The starting design is a 119-residue nanobody that lies across several strands and adjoining loops of its target, the ribosomal processing cysteine protease Prp from Bacillota. All structures and binding effects here are predicted by computation, and none is measured in a lab.

Target: MLKVQLLRKHDEPDLADPGRVPVGILVGFKVLGHAGFAEHGQDIVCAGVSALAQGALLGLQDVLGDKVSFRKQPGYLEVELDVKDAGELAPRTVLRTLELGLLSIARAYSTYIDVAYQDID

Starting nanobody: EVQLVESGGGLVQAGGSLRLSCAASGFTVSGYAMYWYRQAPGKQRVVVASITLKGHKYYSNSVKGRFTISRDNAKNTVYLQMNSLKPEDTAVYYCAREEVEDGEVSLHWGQGTQVTVSS

Numbering runs sequentially along each chain, with no antibody scheme. In the binder's CDR2, T52, L53 and K54 gather around target E80, K54 forms a salt bridge with target D82, and H56 rests against target D82 and I120. CDR1 meets target R71 through G31 and Y32. In CDR3, E98 pairs with target K30 and R71 but sits near the like-charged E78, while V100 leans on target Y76. Every mutation is in the binder, and each candidate is built on and compared with the reference, the best design so far.

K57->Y is predicted to be harmful. K57 shares a backbone-to-backbone hydrogen bond with target D121, which tyrosine could in principle keep, yet the candidate has no reliable binding pose. The contacts don't explain why.

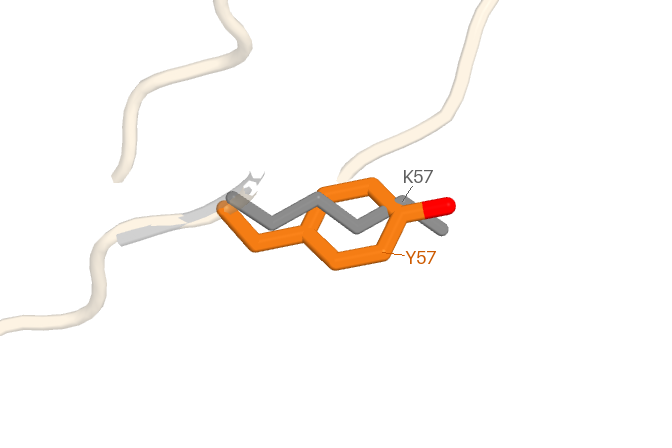
K57->Y has no target residue near enough to draw; in the close-ups, old side chains are gray, new ones orange and target residues blue. These views use one predicted model apiece and draw its polar contacts as dashes; the discussion ignores those that don't recur across predictions.

V100->Y comes out behind in the prediction. Valine sits against target Y76, and with tyrosine the nanobody can't be placed confidently. A large ring may be a poor fit here.

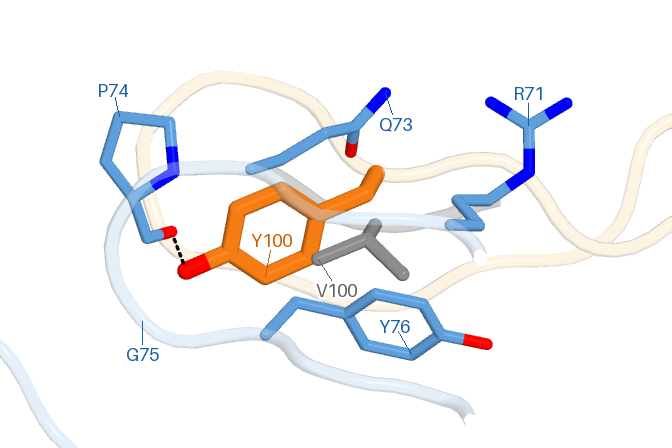
V100->Y beside target R71, Q73 and Y76.

With G103->T, the modelled interface deteriorates. Glycine only grazes the target around H34 and P74, and the mutant's pose is uncertain. Perhaps CDR3 needs the backbone freedom that glycine allows.

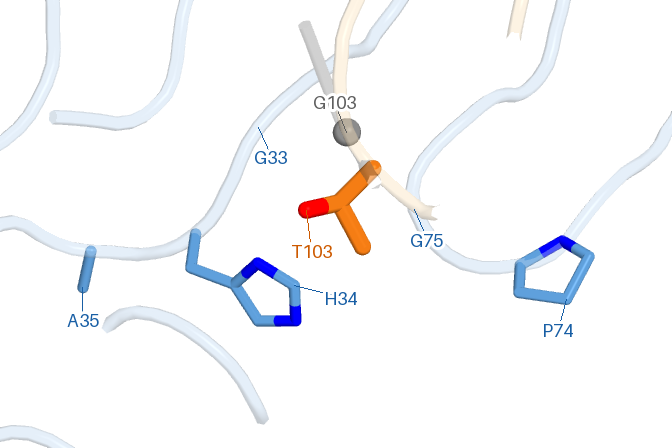
G103->T near target G33, H34 and P74.

L53->Y + K54->H + Y58->H is inferior by the score. L53 and K54 both hold target E80 through their backbones, whereas Y58 hardly reaches the target. No dependable pose emerges, and the three effects can't be separated.

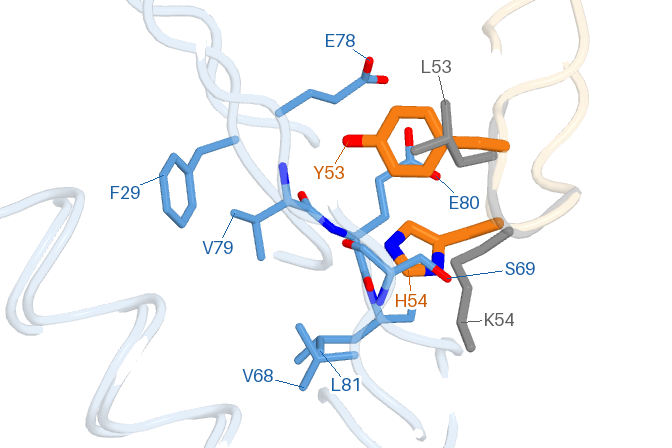
L53->Y + K54->H laid onto the reference pose, with target S69, E78 and E80.

A33->W is predicted to be strongly beneficial. Alanine makes no lasting contact, but tryptophan lies against target L7, K30, E78 and Q118, with hydrogen bonds to E78 and E80. The indole probably fills vacant space over the strands, covering leucine and the carbon stems of polar side chains while offering its NH to the acids. Binder L53 loses its contact with target S69. This candidate becomes the reference.

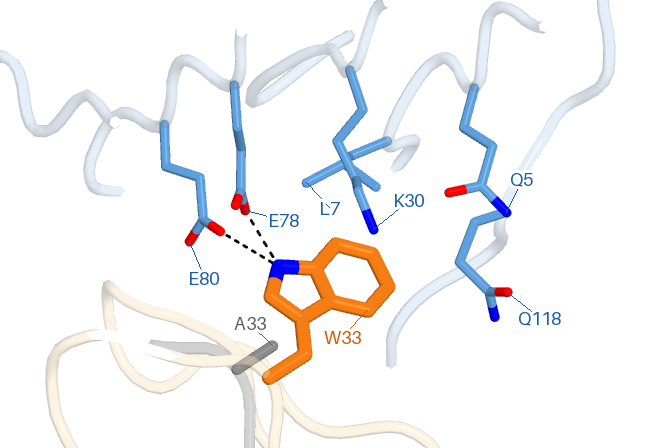
A33->W among target L7, K30, E78, E80 and Q118.

G31->F + T52->N + D102->E comes out far behind in the prediction. In the reference, the G31 backbone bonds to target R71, T52 bonds to target E80, and D102 only brushes target H34. The candidate has no trustworthy pose, and no single mutation can be blamed.

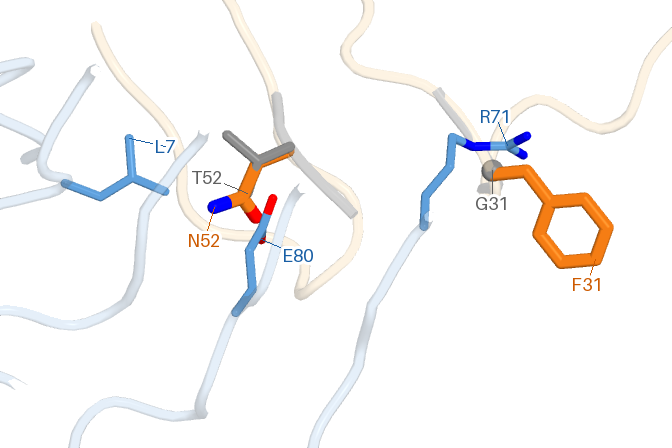
G31->F + T52->N laid onto the reference pose, with target L7, R71 and E80.

K57->T is predicted to be deleterious. The backbone bond to target D121 survives, so the contacts offer no explanation. Since tyrosine also loses here, lysine's positive charge may suit this acidic end of the target.

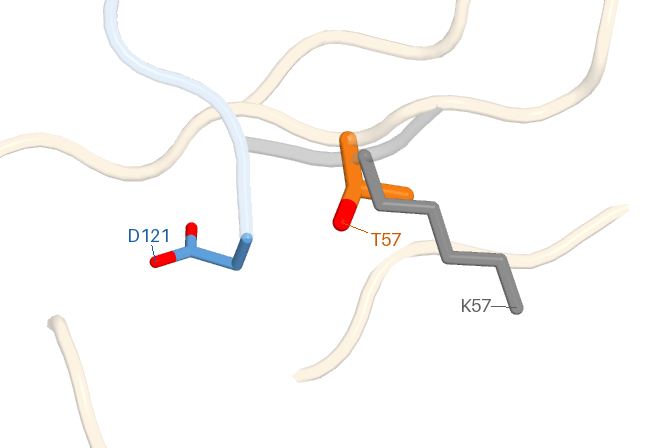
K57->T next to target D121.

Under W33->A + T52->S + Y58->F, the modelled interface deteriorates sharply. All the tryptophan contacts vanish, as does the bond from binder G31 to target R71. S52 still hydrogen-bonds to target E80 but lacks threonine's packing, and F58 stays as peripheral as tyrosine. Removing W33 is the likely main cost, given its effect alone.

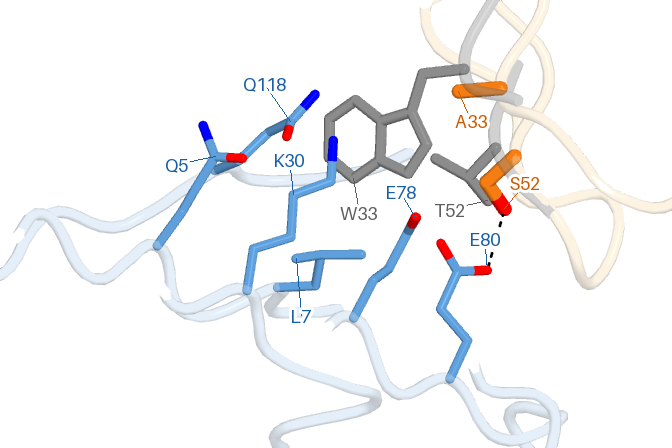
W33->A + T52->S with target L7, K30, E78 and E80.

W33->P is far inferior by the score. Proline merely skims target K30 and E78. Like alanine, it has neither tryptophan's reach nor a side-chain hydrogen bond donor, which supports the idea that this patch needs filling.

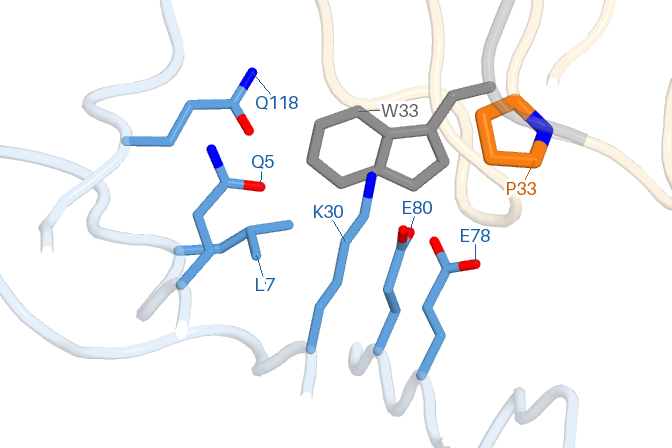
W33->P facing target L7, K30, E78 and E80.

Y59->N is predicted to be roughly neutral. Asparagine keeps the backbone bond to target D121 and trades tyrosine's packing there for another hydrogen bond, while binder Y32 stops leaning on target R71. The changes may cancel out, and the reference keeps Y59.

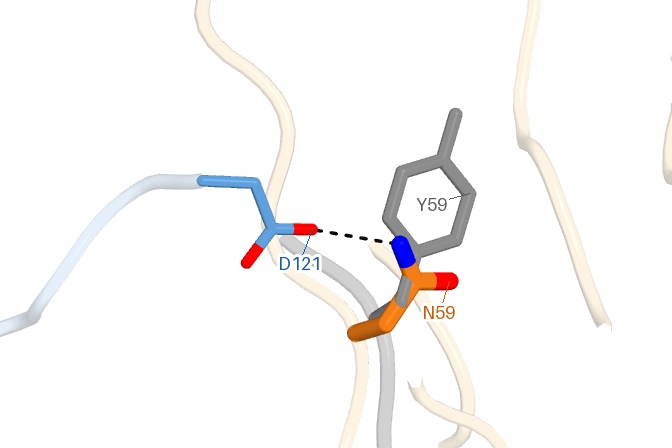
Y59->N alongside target D121.

G31->Y + K54->H + H56->M is predicted to be very harmful. G31 normally bonds to target R71, K54 pairs with target D82, and H56 bonds to the backbone of target L81. Histidine is mostly uncharged and methionine's side chain can't donate a hydrogen bond, so CDR2 may lose polar anchors. With three mutations and no reliable pose, that remains a guess.

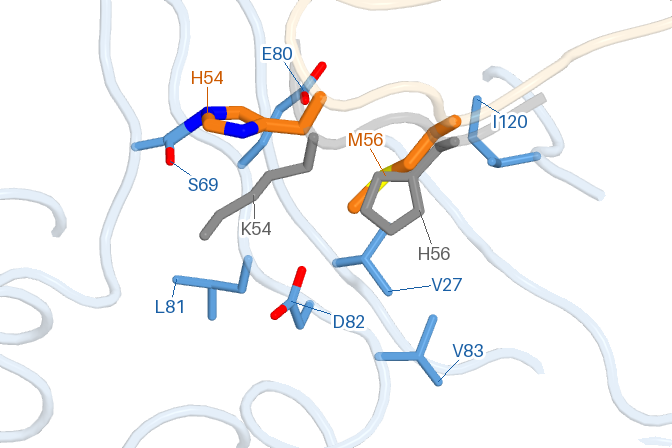
K54->H + H56->M with target V27, E80, L81, D82 and I120.

L53->D falls far behind in the prediction. Leucine rests on target E78 and E80, and with aspartate the complex no longer settles into a clear arrangement. Placing a carboxylate against two others probably causes repulsion.

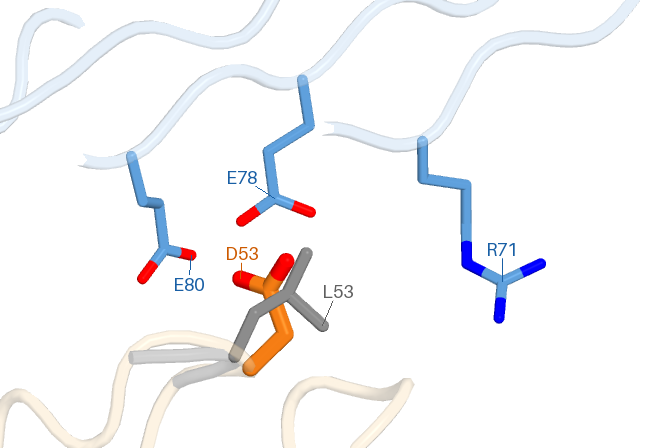
L53->D laid onto the reference pose, near target R71, E78 and E80.

K54->Y is predicted to be strongly deleterious. Lysine runs along target S69, E80 and L81, bonds to the K67 backbone and forms the salt bridge with D82. The tyrosine candidate can't be positioned with confidence, plausibly because a neutral ring can't replace a flexible chain with a charged tip.

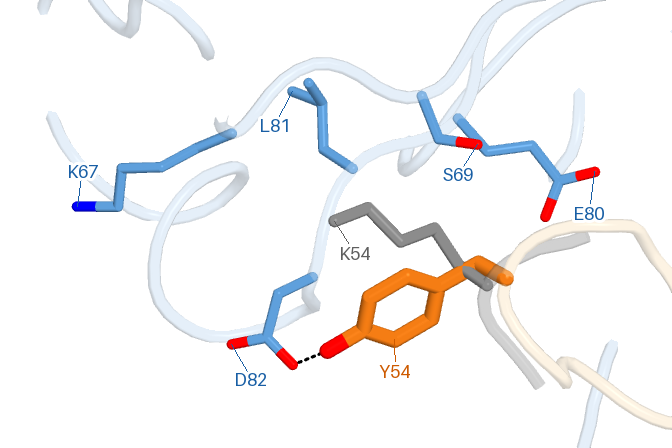
K54->Y among target K67, S69, E80 and D82.

With Y58->I, the modelled interface improves greatly. Tyrosine makes only glancing contact, while isoleucine nestles against target Q118 and I120. Target D121 loses its backbone hydrogen bond from binder Y59 and its salt bridge with binder K64, so compact nonpolar packing appears to be worth more than those links. The new reference carries W33 and I58.

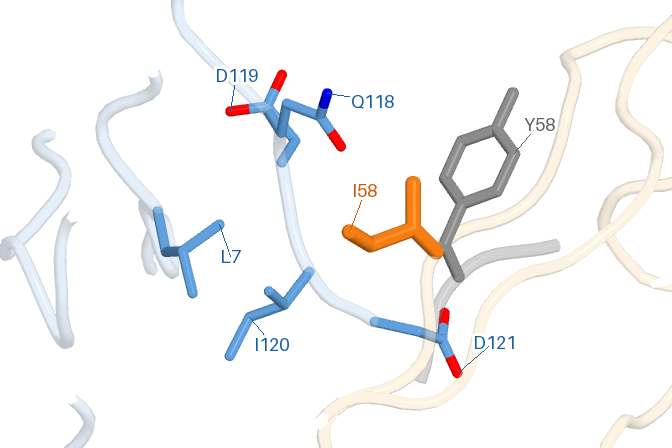
Y58->I with target Q118, I120 and D121.

Y32->H + E98->D + V100->I is superior by the score. H32 largely gives up tyrosine's contact with target R71, which binder L53 now touches. D98 forms a salt bridge with R71, dropping glutamate's links to target K30 and Y76 and also its closeness to the like-charged E78. I100 keeps the backbone bond to target Q73 and the contact with Y76, and adds packing against Q73. Binder D102 loses a backbone bond to target H34. Less repulsion and fuller packing could both help, but no mutation is tested alone. All three enter the reference.

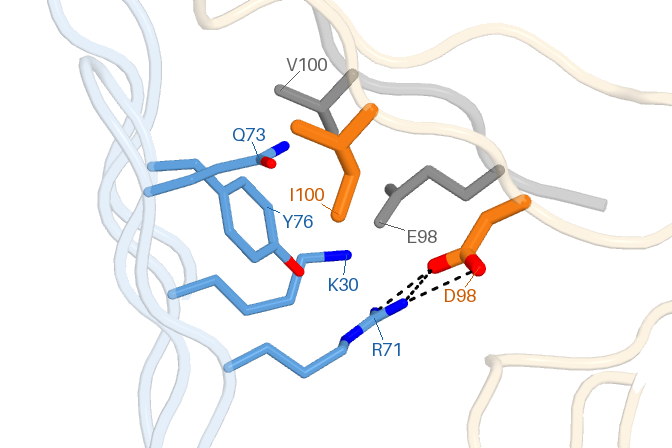
E98->D + V100->I with target K30, R71, Q73 and Y76.

L53->Y comes out behind in the prediction. Tyrosine lies against target S69 and R71, giving up leucine's packing on E78 and E80 and its backbone bond to E80. Binder K54 switches a hydrogen bond from target K67 to S69, and binder G31 regains its bond to R71. The ring seems to pull CDR2 out of its preferred seat.

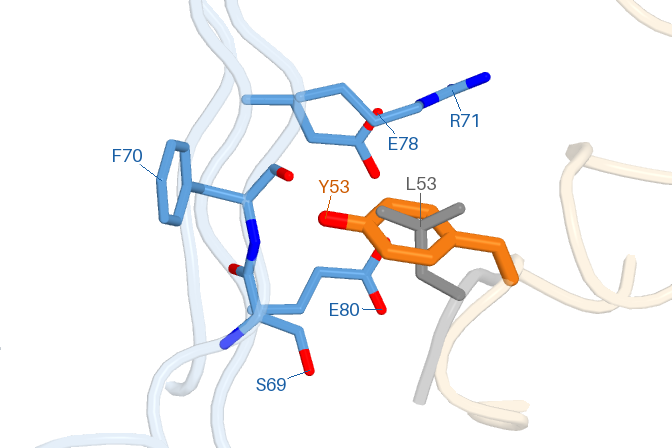
L53->Y near target S69, R71, E78 and E80.

I100->W is inferior by the score. Tryptophan still touches target Q73 and Y76, reaches L32 and G75, and bonds to the P74 backbone, but the backbone bond to Q73 is gone. Together with the earlier tyrosine result, this suggests that a large aromatic fits poorly here even when it touches more of the target.

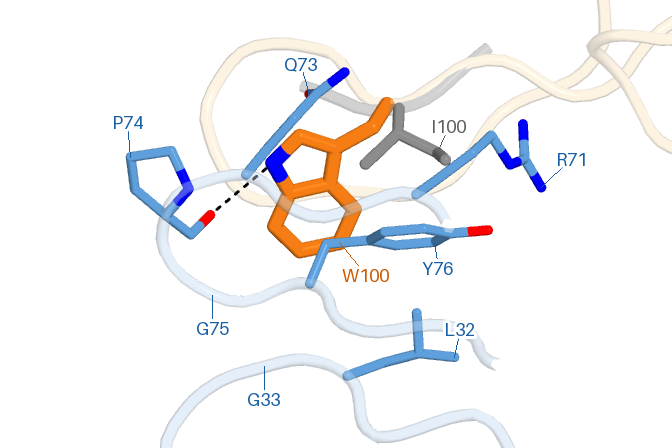
I100->W with target L32, Q73, P74, G75 and Y76.

The best design overall is therefore Y32->H + A33->W + Y58->I + E98->D + V100->I. It comes out far ahead of the start in the prediction, and its interface is modelled with confidence.

Final nanobody: EVQLVESGGGLVQAGGSLRLSCAASGFTVSGHWMYWYRQAPGKQRVVVASITLKGHKIYSNSVKGRFTISRDNAKNTVYLQMNSLKPEDTAVYYCARDEIEDGEVSLHWGQGTQVTVSS

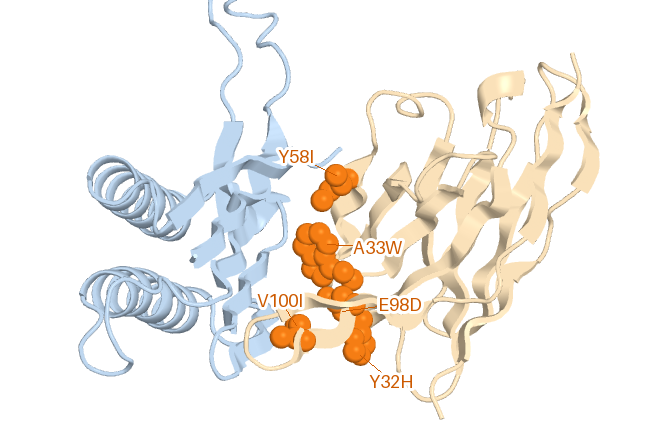
The whole final complex, with the target pale blue, the binder pale orange and the side chains that differ from the start as orange spheres.

For this target, the predictions favor tryptophan at binder position 33, covering target L7, K30 and E78, and a compact hydrophobic isoleucine at 58, against target Q118 and I120. They also favor keeping the core of CDR2: leucine at 53 on target E78 and E80, lysine at 54 reaching target D82, and lysine at 57. Binder T52 and H56 supply hydrogen bonds, though neither is changed on its own. In CDR3, the preferred combination has a short acid at 98 facing target R71 and a branched aliphatic residue at 100 against target Q73 and Y76, while glycine is preferred to threonine at 103. The predictions argue against small residues at 33, an acid or tyrosine at 53, losing the lysine at 54 or 57, and large aromatic rings at 100.